The target is an ABM domain-containing protein from Actinomycetota.

Target sequence: MLIVTARVRLQTGKSQEFLEAVRVMKPQVMNDPGAIEYSLHRSADEPDMFLFYERYETNEAFDYHLSTAHFKVLAGQIDPLMAVPGEIGMWVEELL

Starting nanobody, numbered sequentially along the chain: EVQLVESGGGLVQAGGSLRLSCAASGFTGFFYIMTWYRQAPGKEREWVAAINNYGRTKYADSVKGRFTISRDNSKNTVYLQMNSLKPEDTAVYYCNVEIFGRDDDSEQYWGQGTQVTVSS

Structure prediction before any mutation:
């Protein structure tokens, strides 16, 4: 199981537009083969900081998601809203 | 202004190694893809290897296992480590970036290229 995190810091006053873009895209991600979870979280400490938390069955499922039109549209919509480059993490689930 | 500057090309004997660099500037993005292409004399430009800003990589079959693409986020630089070089790898190597716009439009930008020559 692949876990992907993306930390996004927005320009001041851009959170409403950002949230709407993600709201529109999220249902489409849940139809991507092997997409298990797609969650957005706001930082408890910083009102303009957000975290994508994503789960995919395989690396190939994540690659498929990145190839979709709905992901590319989202990327173009949120890019001008960002204050700094995003921070991306890739994790493999440990089976305990 | 988007700028891509390749370096690290040169002359090397078969079986040798080279490391190409592509220094990129003038863009940012939630998602973008950086790609190495190559063009040998009299041939069409061919795709070699790609890496996106999520660190996901793809390779052409002809280079898989010999070439490794990587990136340095802090310097916005992409590398192509080329090992076990063959004369057929001789080409001008070009760096490309694809950036996505709001309407699923994309823009591609190219560097001027760096020559790699592999002697037998």
């Amino acid at each position: 199981m692949l876990i992907v995190t993306a930390r996004v810091r927005l320009q001041t006053g851009k959170s409403q537009e950002f949230l709407e873009a993600v709201r529109v895209m999220k249902p489409q991600v849940m139809n991507d083969p092997g997409a298990i979870e797609y969650s957005l979280h706001r930082s408890a400490d910083e009102p303009d900081m957000f975290l994508f938390y994503e789960r995919y069955e395989t690396n190939e499922a994540f690659d498929y998601h990145l190839s979709t039109a709905h992901f590319k549209v989202l990327a173009g919509q949120i890019d001008p809203l960002m204050a700094v480059p995003g921070e991306i993490g890739m994790w493999v689930e440990e089976l305990l | 202004e988007v700028q891509l500057v390749e370096s690290g090309g040169g002359l090397v004997q078969a079986g040798g190694s080279l490391r190409l660099s592509c220094a990129a500037s003038g863009f940012t993005g939630f998602f973008y893809i950086m790609t190495w292409y190559r063009q040998a004399p009299g041939k069409e430009r061919e795709w070699v290897a790609a890496i996106n800003n999520y660190g996901r990589t793809k390779y052409a079959d002809s280079v898989k296992g010999r070439f490794t693409i990587s990136r340095d986020n802090s310097k916005n630089t992409v590398y192509l480590q080329m090992n076990s070089l063959k004369p057929e790898d001789t080409a001008v190597y070009y760096c490309n970036v694809e950036i996505f716009g709001r309407d699923d439009d994309s823009e591609q930008y190219w560097g001027q290229g760096t020559q790699v020559t592999v002697s037998s």

Every structure and binding outcome here is a computed prediction, and nothing has been measured.

The first design swaps the nanobody's Thr28 to Ser in CDR1 and Glu107 to Leu in CDR3, which is predicted to boost affinity. Thr28 grazes the target's Asp79 and Pro85, Ser28 grazes only Asp79, and position 107 makes no lasting contact either way. The contacts don't explain the gain, but this becomes the baseline.

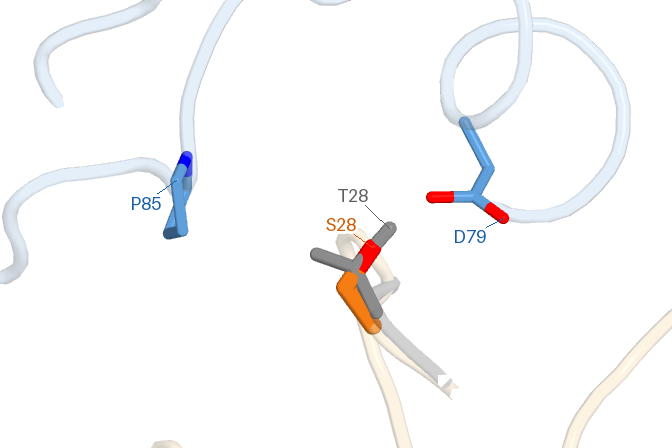
Thr28 to Ser near target Asp79 and Pro85, with the old side chain gray, the new one orange and the target's residues blue. The close-ups each come from a single predicted structure, whose polar contacts are dashed; the text counts only contacts that most of the models share.

Going by the model, Ser28 to Phe with Phe31 to Ile, both in CDR1, weakens binding sharply. Phe28 reaches the target's Ala83 and Val84, but Ile31 keeps only Phe71 from the helical Leu66 and Phe71 pair that Phe31 covers. The whole nanobody shifts, and either swap could be responsible. Both are dropped.

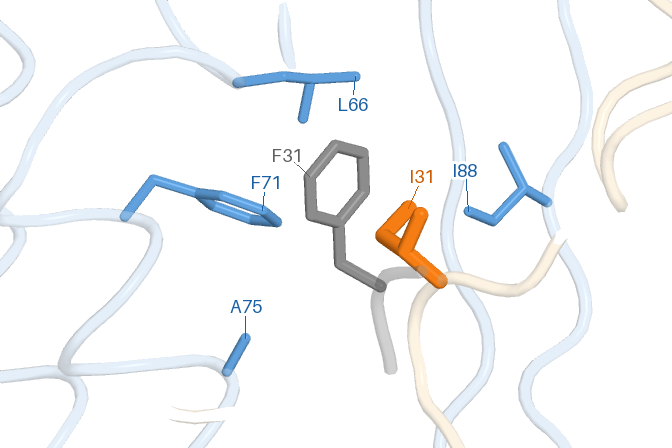
Phe31 to Ile beside target Leu66, Phe71, Ala75 and Ile88.

For Phe31 to Leu with CDR2's Tyr54 to Phe, the prediction is a loss. Leu31 also gives up the target's Leu66, while Phe54 keeps most of the tyrosine's hydrophobic neighbors but loses Val4. Both replacements are smaller and may simply fall short, so the baseline stays.

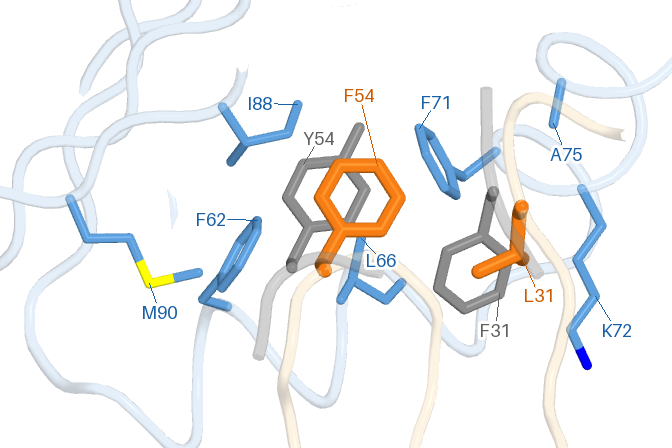
Tyr54 to Phe and Phe31 to Leu among target Phe62, Leu66, Phe71 and Ile88.

When Ser28 to Ile is introduced alone, predicted binding improves. Where serine only brushes the target's Asp79, isoleucine settles against Met82 and Val84. Covering this greasy loop with a branched hydrocarbon probably explains the gain, and Ile28 joins the baseline.

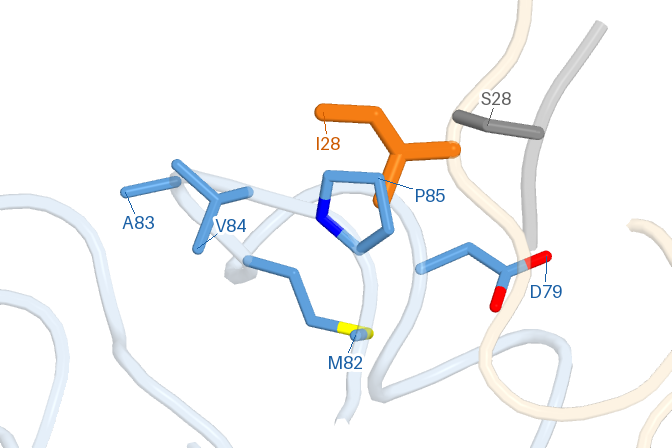
Ser28 to Ile beside target Asp79, Met82 and Val84.

Swapping Arg102 to Phe in CDR3 is expected to compromise affinity severely. In the baseline, the arginine forms a salt bridge with the target's Glu17, whereas phenylalanine merely skims Gln77. The likely trouble is a hydrophobic ring left in polar surroundings with little to bury itself against. Arg102 stays.

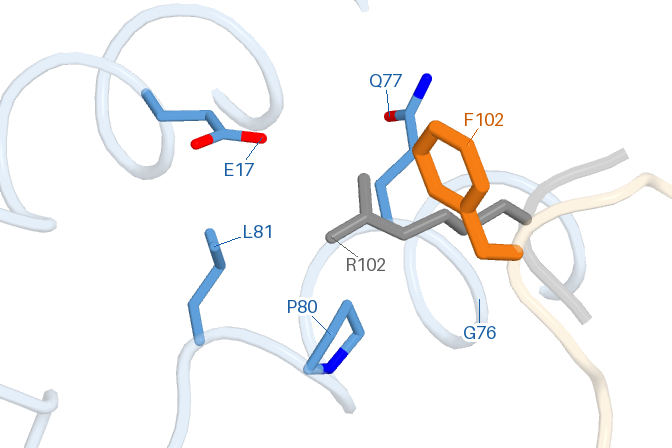
Arg102 to Phe near target Glu17, Gly76 and Gln77.

Ile28 to Gln with Phe31 to Pro appears to weaken modelled binding greatly. No reliable placement emerges for the nanobody, so there are no new contacts to read. The swaps remove the hydrophobic partners of the target's Met82, Val84, Leu66 and Phe71, and proline may also distort CDR1. Neither is kept.

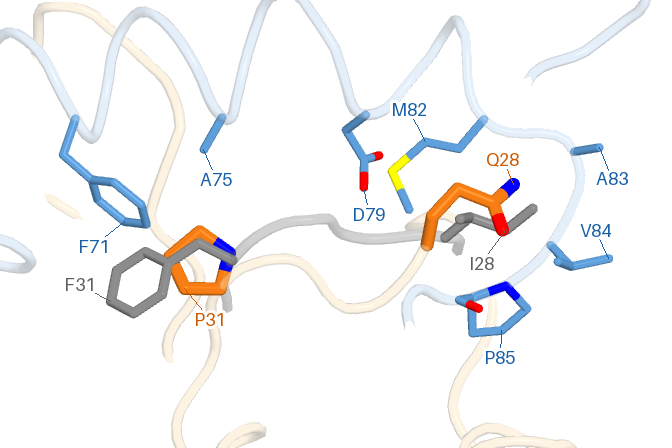
Ile28 to Gln and Phe31 to Pro, with target Phe71, Met82 and Val84.

The next design combines Arg56 to Gln in CDR2 with Gly101 to Leu, Arg102 to Ile and Asp104 to Met in CDR3, for a large predicted loss. Gln56 trades a salt bridge to the target's Asp63 for a hydrogen bond and lets go of Asn59. Ile102 leaves Glu17 for Gly76 and Gln77, Met104 adds Ala69 alongside Val73, and Leu101 makes only glancing contact. The extra hydrophobic surface apparently can't repay the lost charge pairs, though no single swap can be blamed. All are discarded.

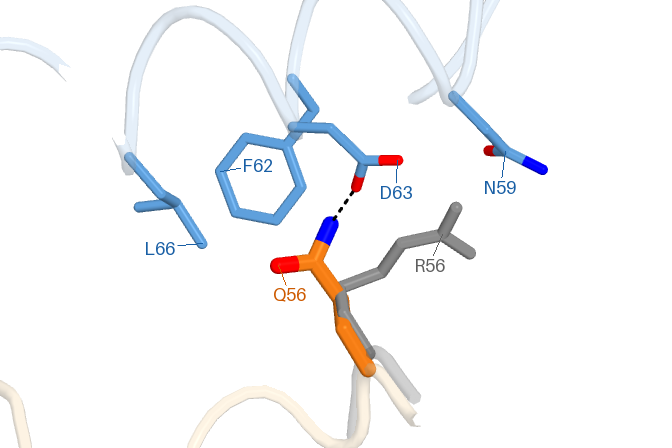
Arg56 to Gln beside target Asn59, Phe62 and Asp63.

With Arg102 to Glu and Asp104 to Gly, predicted binding is essentially unchanged. The bridge to the target's Glu17 disappears, Gly104 only skirts Val73, and in CDR1 Ile28 loses its loop contacts as Phe30 finds new ones. That bridge thus looks dispensable, and position 102 may care more about polarity than about the sign of its charge. The baseline stands.

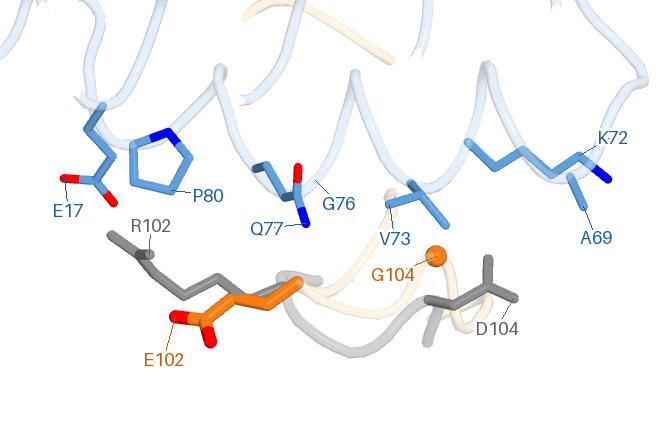
Arg102 to Glu and Asp104 to Gly near target Glu17, Val73 and Gln77.

Swapping Ile28 to Arg and Leu107 to Glu is predicted to cost a great deal of affinity. Arg28 holds the target's Met82 but loses Val84, and the nanobody shifts, pulling Phe30 off Ala75 and Tyr54 off Val4. A charge plausibly suits that greasy loop poorly. Still, Glu107, though not in steady contact, undoes an earlier swap and may contribute. Both are dropped.

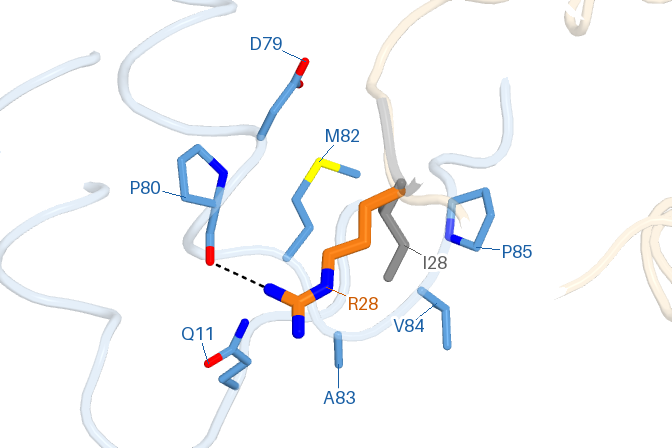
Ile28 to Arg beside target Met82, Val84 and Pro85.

The model suggests that Phe30 to Met with Asp104 to Asn weakens binding drastically. CDR1's Phe30 fills a pocket lined by the target's Val8, Phe52, Phe71, Ala75, Ile78 and Met82. Methionine keeps the backbone hydrogen bond to Asp79 and reaches Ile88, but loses much of that lining, including its aromatic rings. Asn104 also slips off Val73. I suspect the pocket matters more, and the baseline is retained.

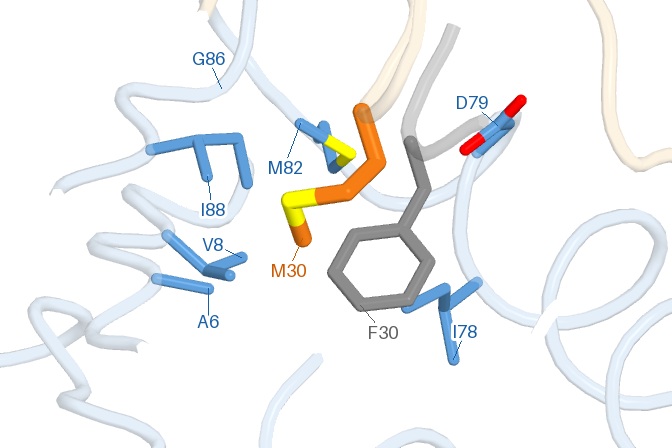
Phe30 to Met among target Val8, Ile78, Met82 and Ile88.

For Asn52 to Ile in CDR2, the forecast is a large loss, with no dependable binding arrangement. Asn52 only brushes the target's Leu66, so its contacts don't explain this. Perhaps it helps shape the loop carrying Tyr54 and Arg56. The asparagine stays.

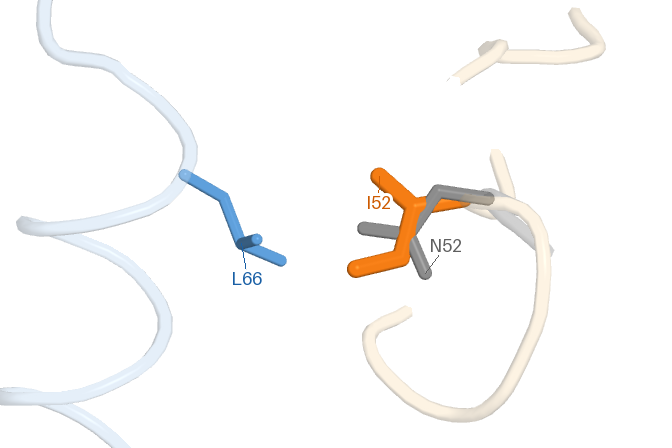
Asn52 to Ile, laid onto the earlier design's pose, beside target Leu66.

When Phe30 to Tyr, Phe31 to Met, Arg102 to Ile and Asp104 to Trp go in together, predicted binding falls steeply. The model can't place this nanobody with confidence. The swaps alter the residues facing the target's pocket, its Leu66 and Phe71 patch, Glu17 and Val73 all at once, so the cause is unresolved. None carries forward.

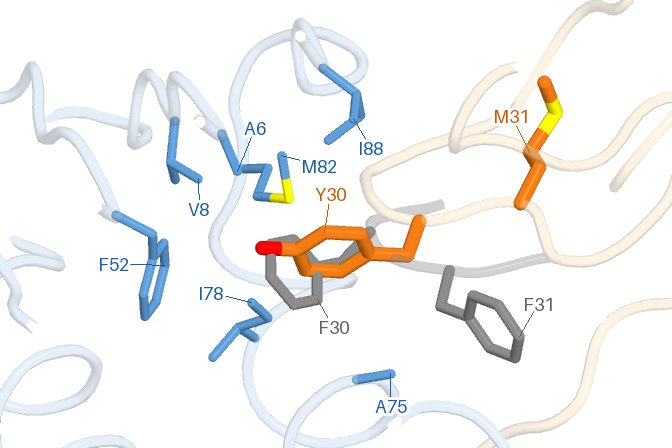
Phe30 to Tyr and Phe31 to Met, with target Val8, Phe52, Ala75 and Ile78.

Pairing Phe30 to Ile with Tyr54 to Ser is expected to cut affinity heavily. Ile30 misses the target's Phe52, Phe71 and Ala75, and little Ser54 touches Ile88 and Met90 but abandons Val4, Phe62, Leu66 and Phe71. The nanobody shifts, and Arg56 and Phe100 lose contacts too. The rings seem to anchor it, and both stay.

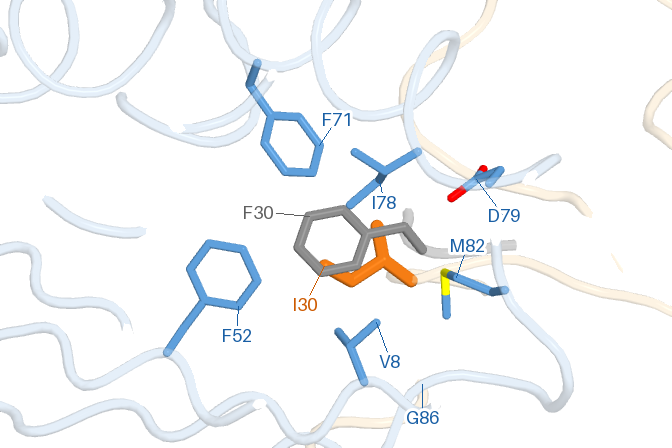
Phe30 to Ile among target Val8, Phe52, Phe71 and Ile78.

By the model's estimate, Ile99 to Arg with Gly101 to Asp, both in CDR3, strengthens binding. Ile99 has no lasting contact, but Arg99 forms a salt bridge with the target's Asp79, the acid already bonded to CDR1's backbone. Asp101 grazes Lys72, Val73 and Gly76, while Arg102 moves from Glu17 to Gln77. The new bridge is the likeliest cause, though it isn't tested alone. This is the new baseline.

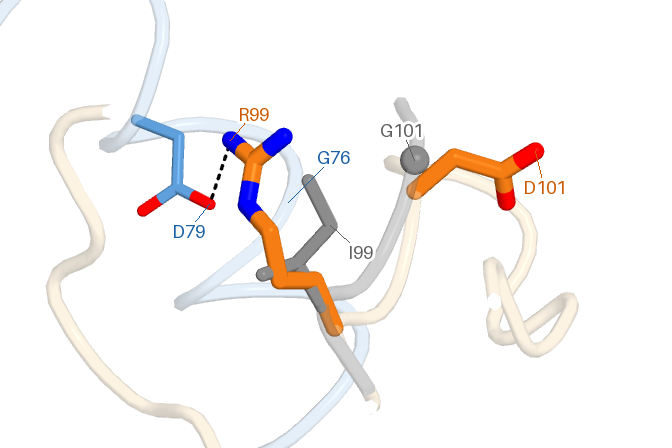
Gly101 to Asp and Ile99 to Arg near target Gly76 and Asp79.

Gly29 to Ser in CDR1, Lys58 to Arg in CDR2, and Arg102 to Lys and Asp104 to Gly in CDR3 together give a predicted gain. Ser29 turns a faint contact with the target's Asp79 into a hydrogen bond, and Ile28 picks up Pro85, though Phe30 loses Met82. Lys102 keeps Gln77, Gly104 loosens contact with Ala69 and Lys72, and position 58 remains off the interface. Better pairing with Asp79 is a plausible reason, but credit can't be divided. All four enter the baseline.

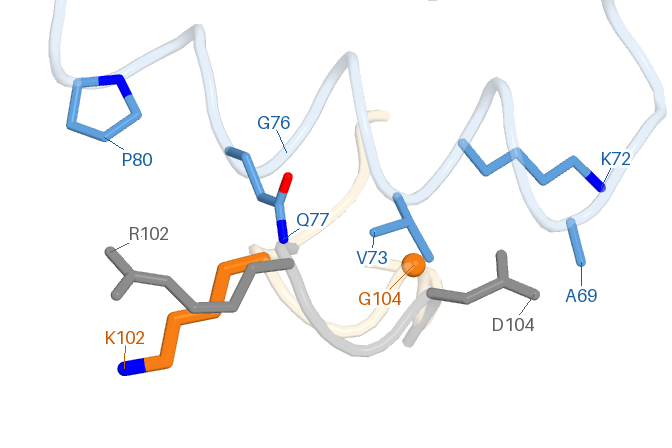
Arg102 to Lys and Asp104 to Gly near target Ala69, Lys72 and Gln77.

When Asn52 to Leu, Asn53 to Met, Tyr54 to Leu and Gly104 to Glu are introduced, predicted binding is greatly weakened. Leu52 loses its light touch on the target's Leu66, Met53 leaves Ile88 for Leu66 and Phe71, Leu54 loses Val4 and Met90, and Glu104 rests against Val73. Meanwhile Phe30 parts from Phe52, Phe71 and Ala75, so remodelling CDR2 may unseat the neighboring anchor. The baseline holds.

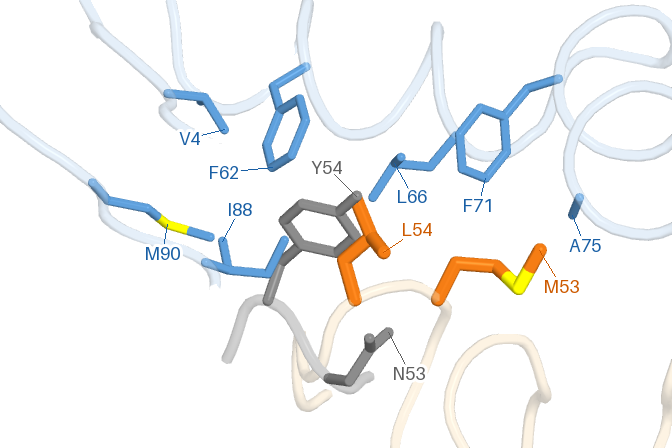
Tyr54 to Leu and Asn53 to Met among target Val4, Leu66, Phe71 and Ile88.

On its own, Phe30 to Tyr is predicted to spare affinity. Tyrosine keeps the same pocket contacts and the backbone bond to the target's Asp79. The pocket seems to accept an added hydroxyl without rewarding it, so this swap alone probably didn't sink the earlier design containing it. Phe30 stays.

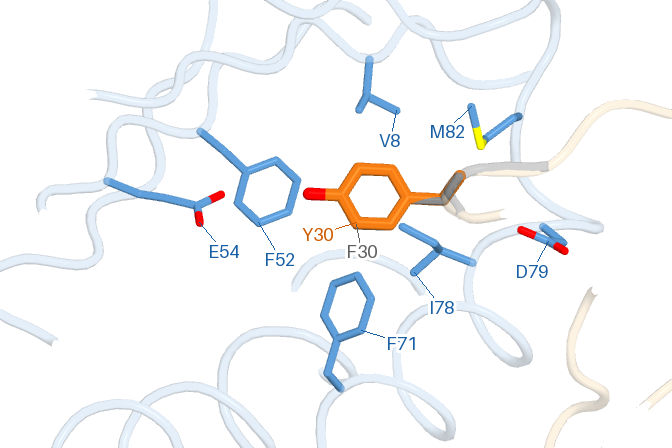
Phe30 to Tyr among target Val8, Phe52, Phe71 and Ile78.

Judging by the prediction, Ser29 to Lys with Tyr54 to Leu weakens binding. Lys29 bonds to the target's Asp79 through its backbone and spreads along Met82 to Gly86, but Ile28 loses its hold on that same loop. Leu54 again misses Val4. The lysine may just displace a useful neighbor while leucine underfills the tyrosine's site, and neither is kept.

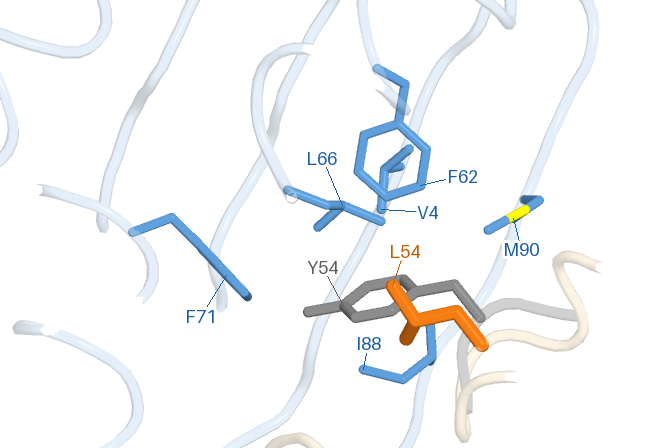
Tyr54 to Leu among target Val4, Phe62, Leu66 and Ile88.

The best design overall is the baseline carrying Ile28, Ser29, Arg58, Arg99, Asp101, Lys102, Gly104 and Leu107. It is predicted to bind far better than the start, with a confidently modelled interface.

Its sequence: EVQLVESGGGLVQAGGSLRLSCAASGFISFFYIMTWYRQAPGKEREWVAAINNYGRTRYADSVKGRFTISRDNSKNTVYLQMNSLKPEDTAVYYCNVERFDKDGDSLQYWGQGTQVTVSS

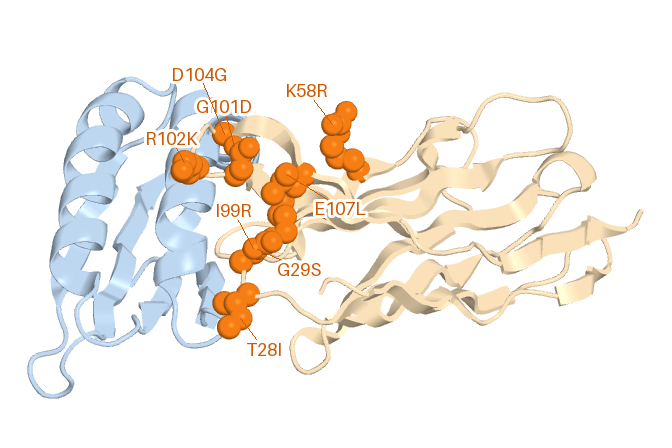
The final complex, with the target pale blue, the nanobody pale orange and side chains that differ from the start as orange spheres.

The predictions favor an aromatic core on the nanobody: Phe or Tyr at 30 for the pocket around the target's Val8, Phe52 and Ile78, Phe31 against Leu66 and Phe71, and Tyr54 spanning Val4, Phe62 and Ile88. Beside it, they favor a branched hydrophobic residue at 28 for the target's Met82 to Pro85 loop. The rim appears to want polar partners, with the nanobody's Ser29 and Arg99 meeting Asp79, Arg56 meeting Asp63, and a charged residue at 102 near Gln77.

They argue against shrinking the aromatics, replacing Asn52 with a hydrophobic residue, making position 102 greasy, or putting long polar side chains at 28 or 29. Only Asn52 to Ile and Arg102 to Phe support these warnings as lone swaps, so the rest are more tentative.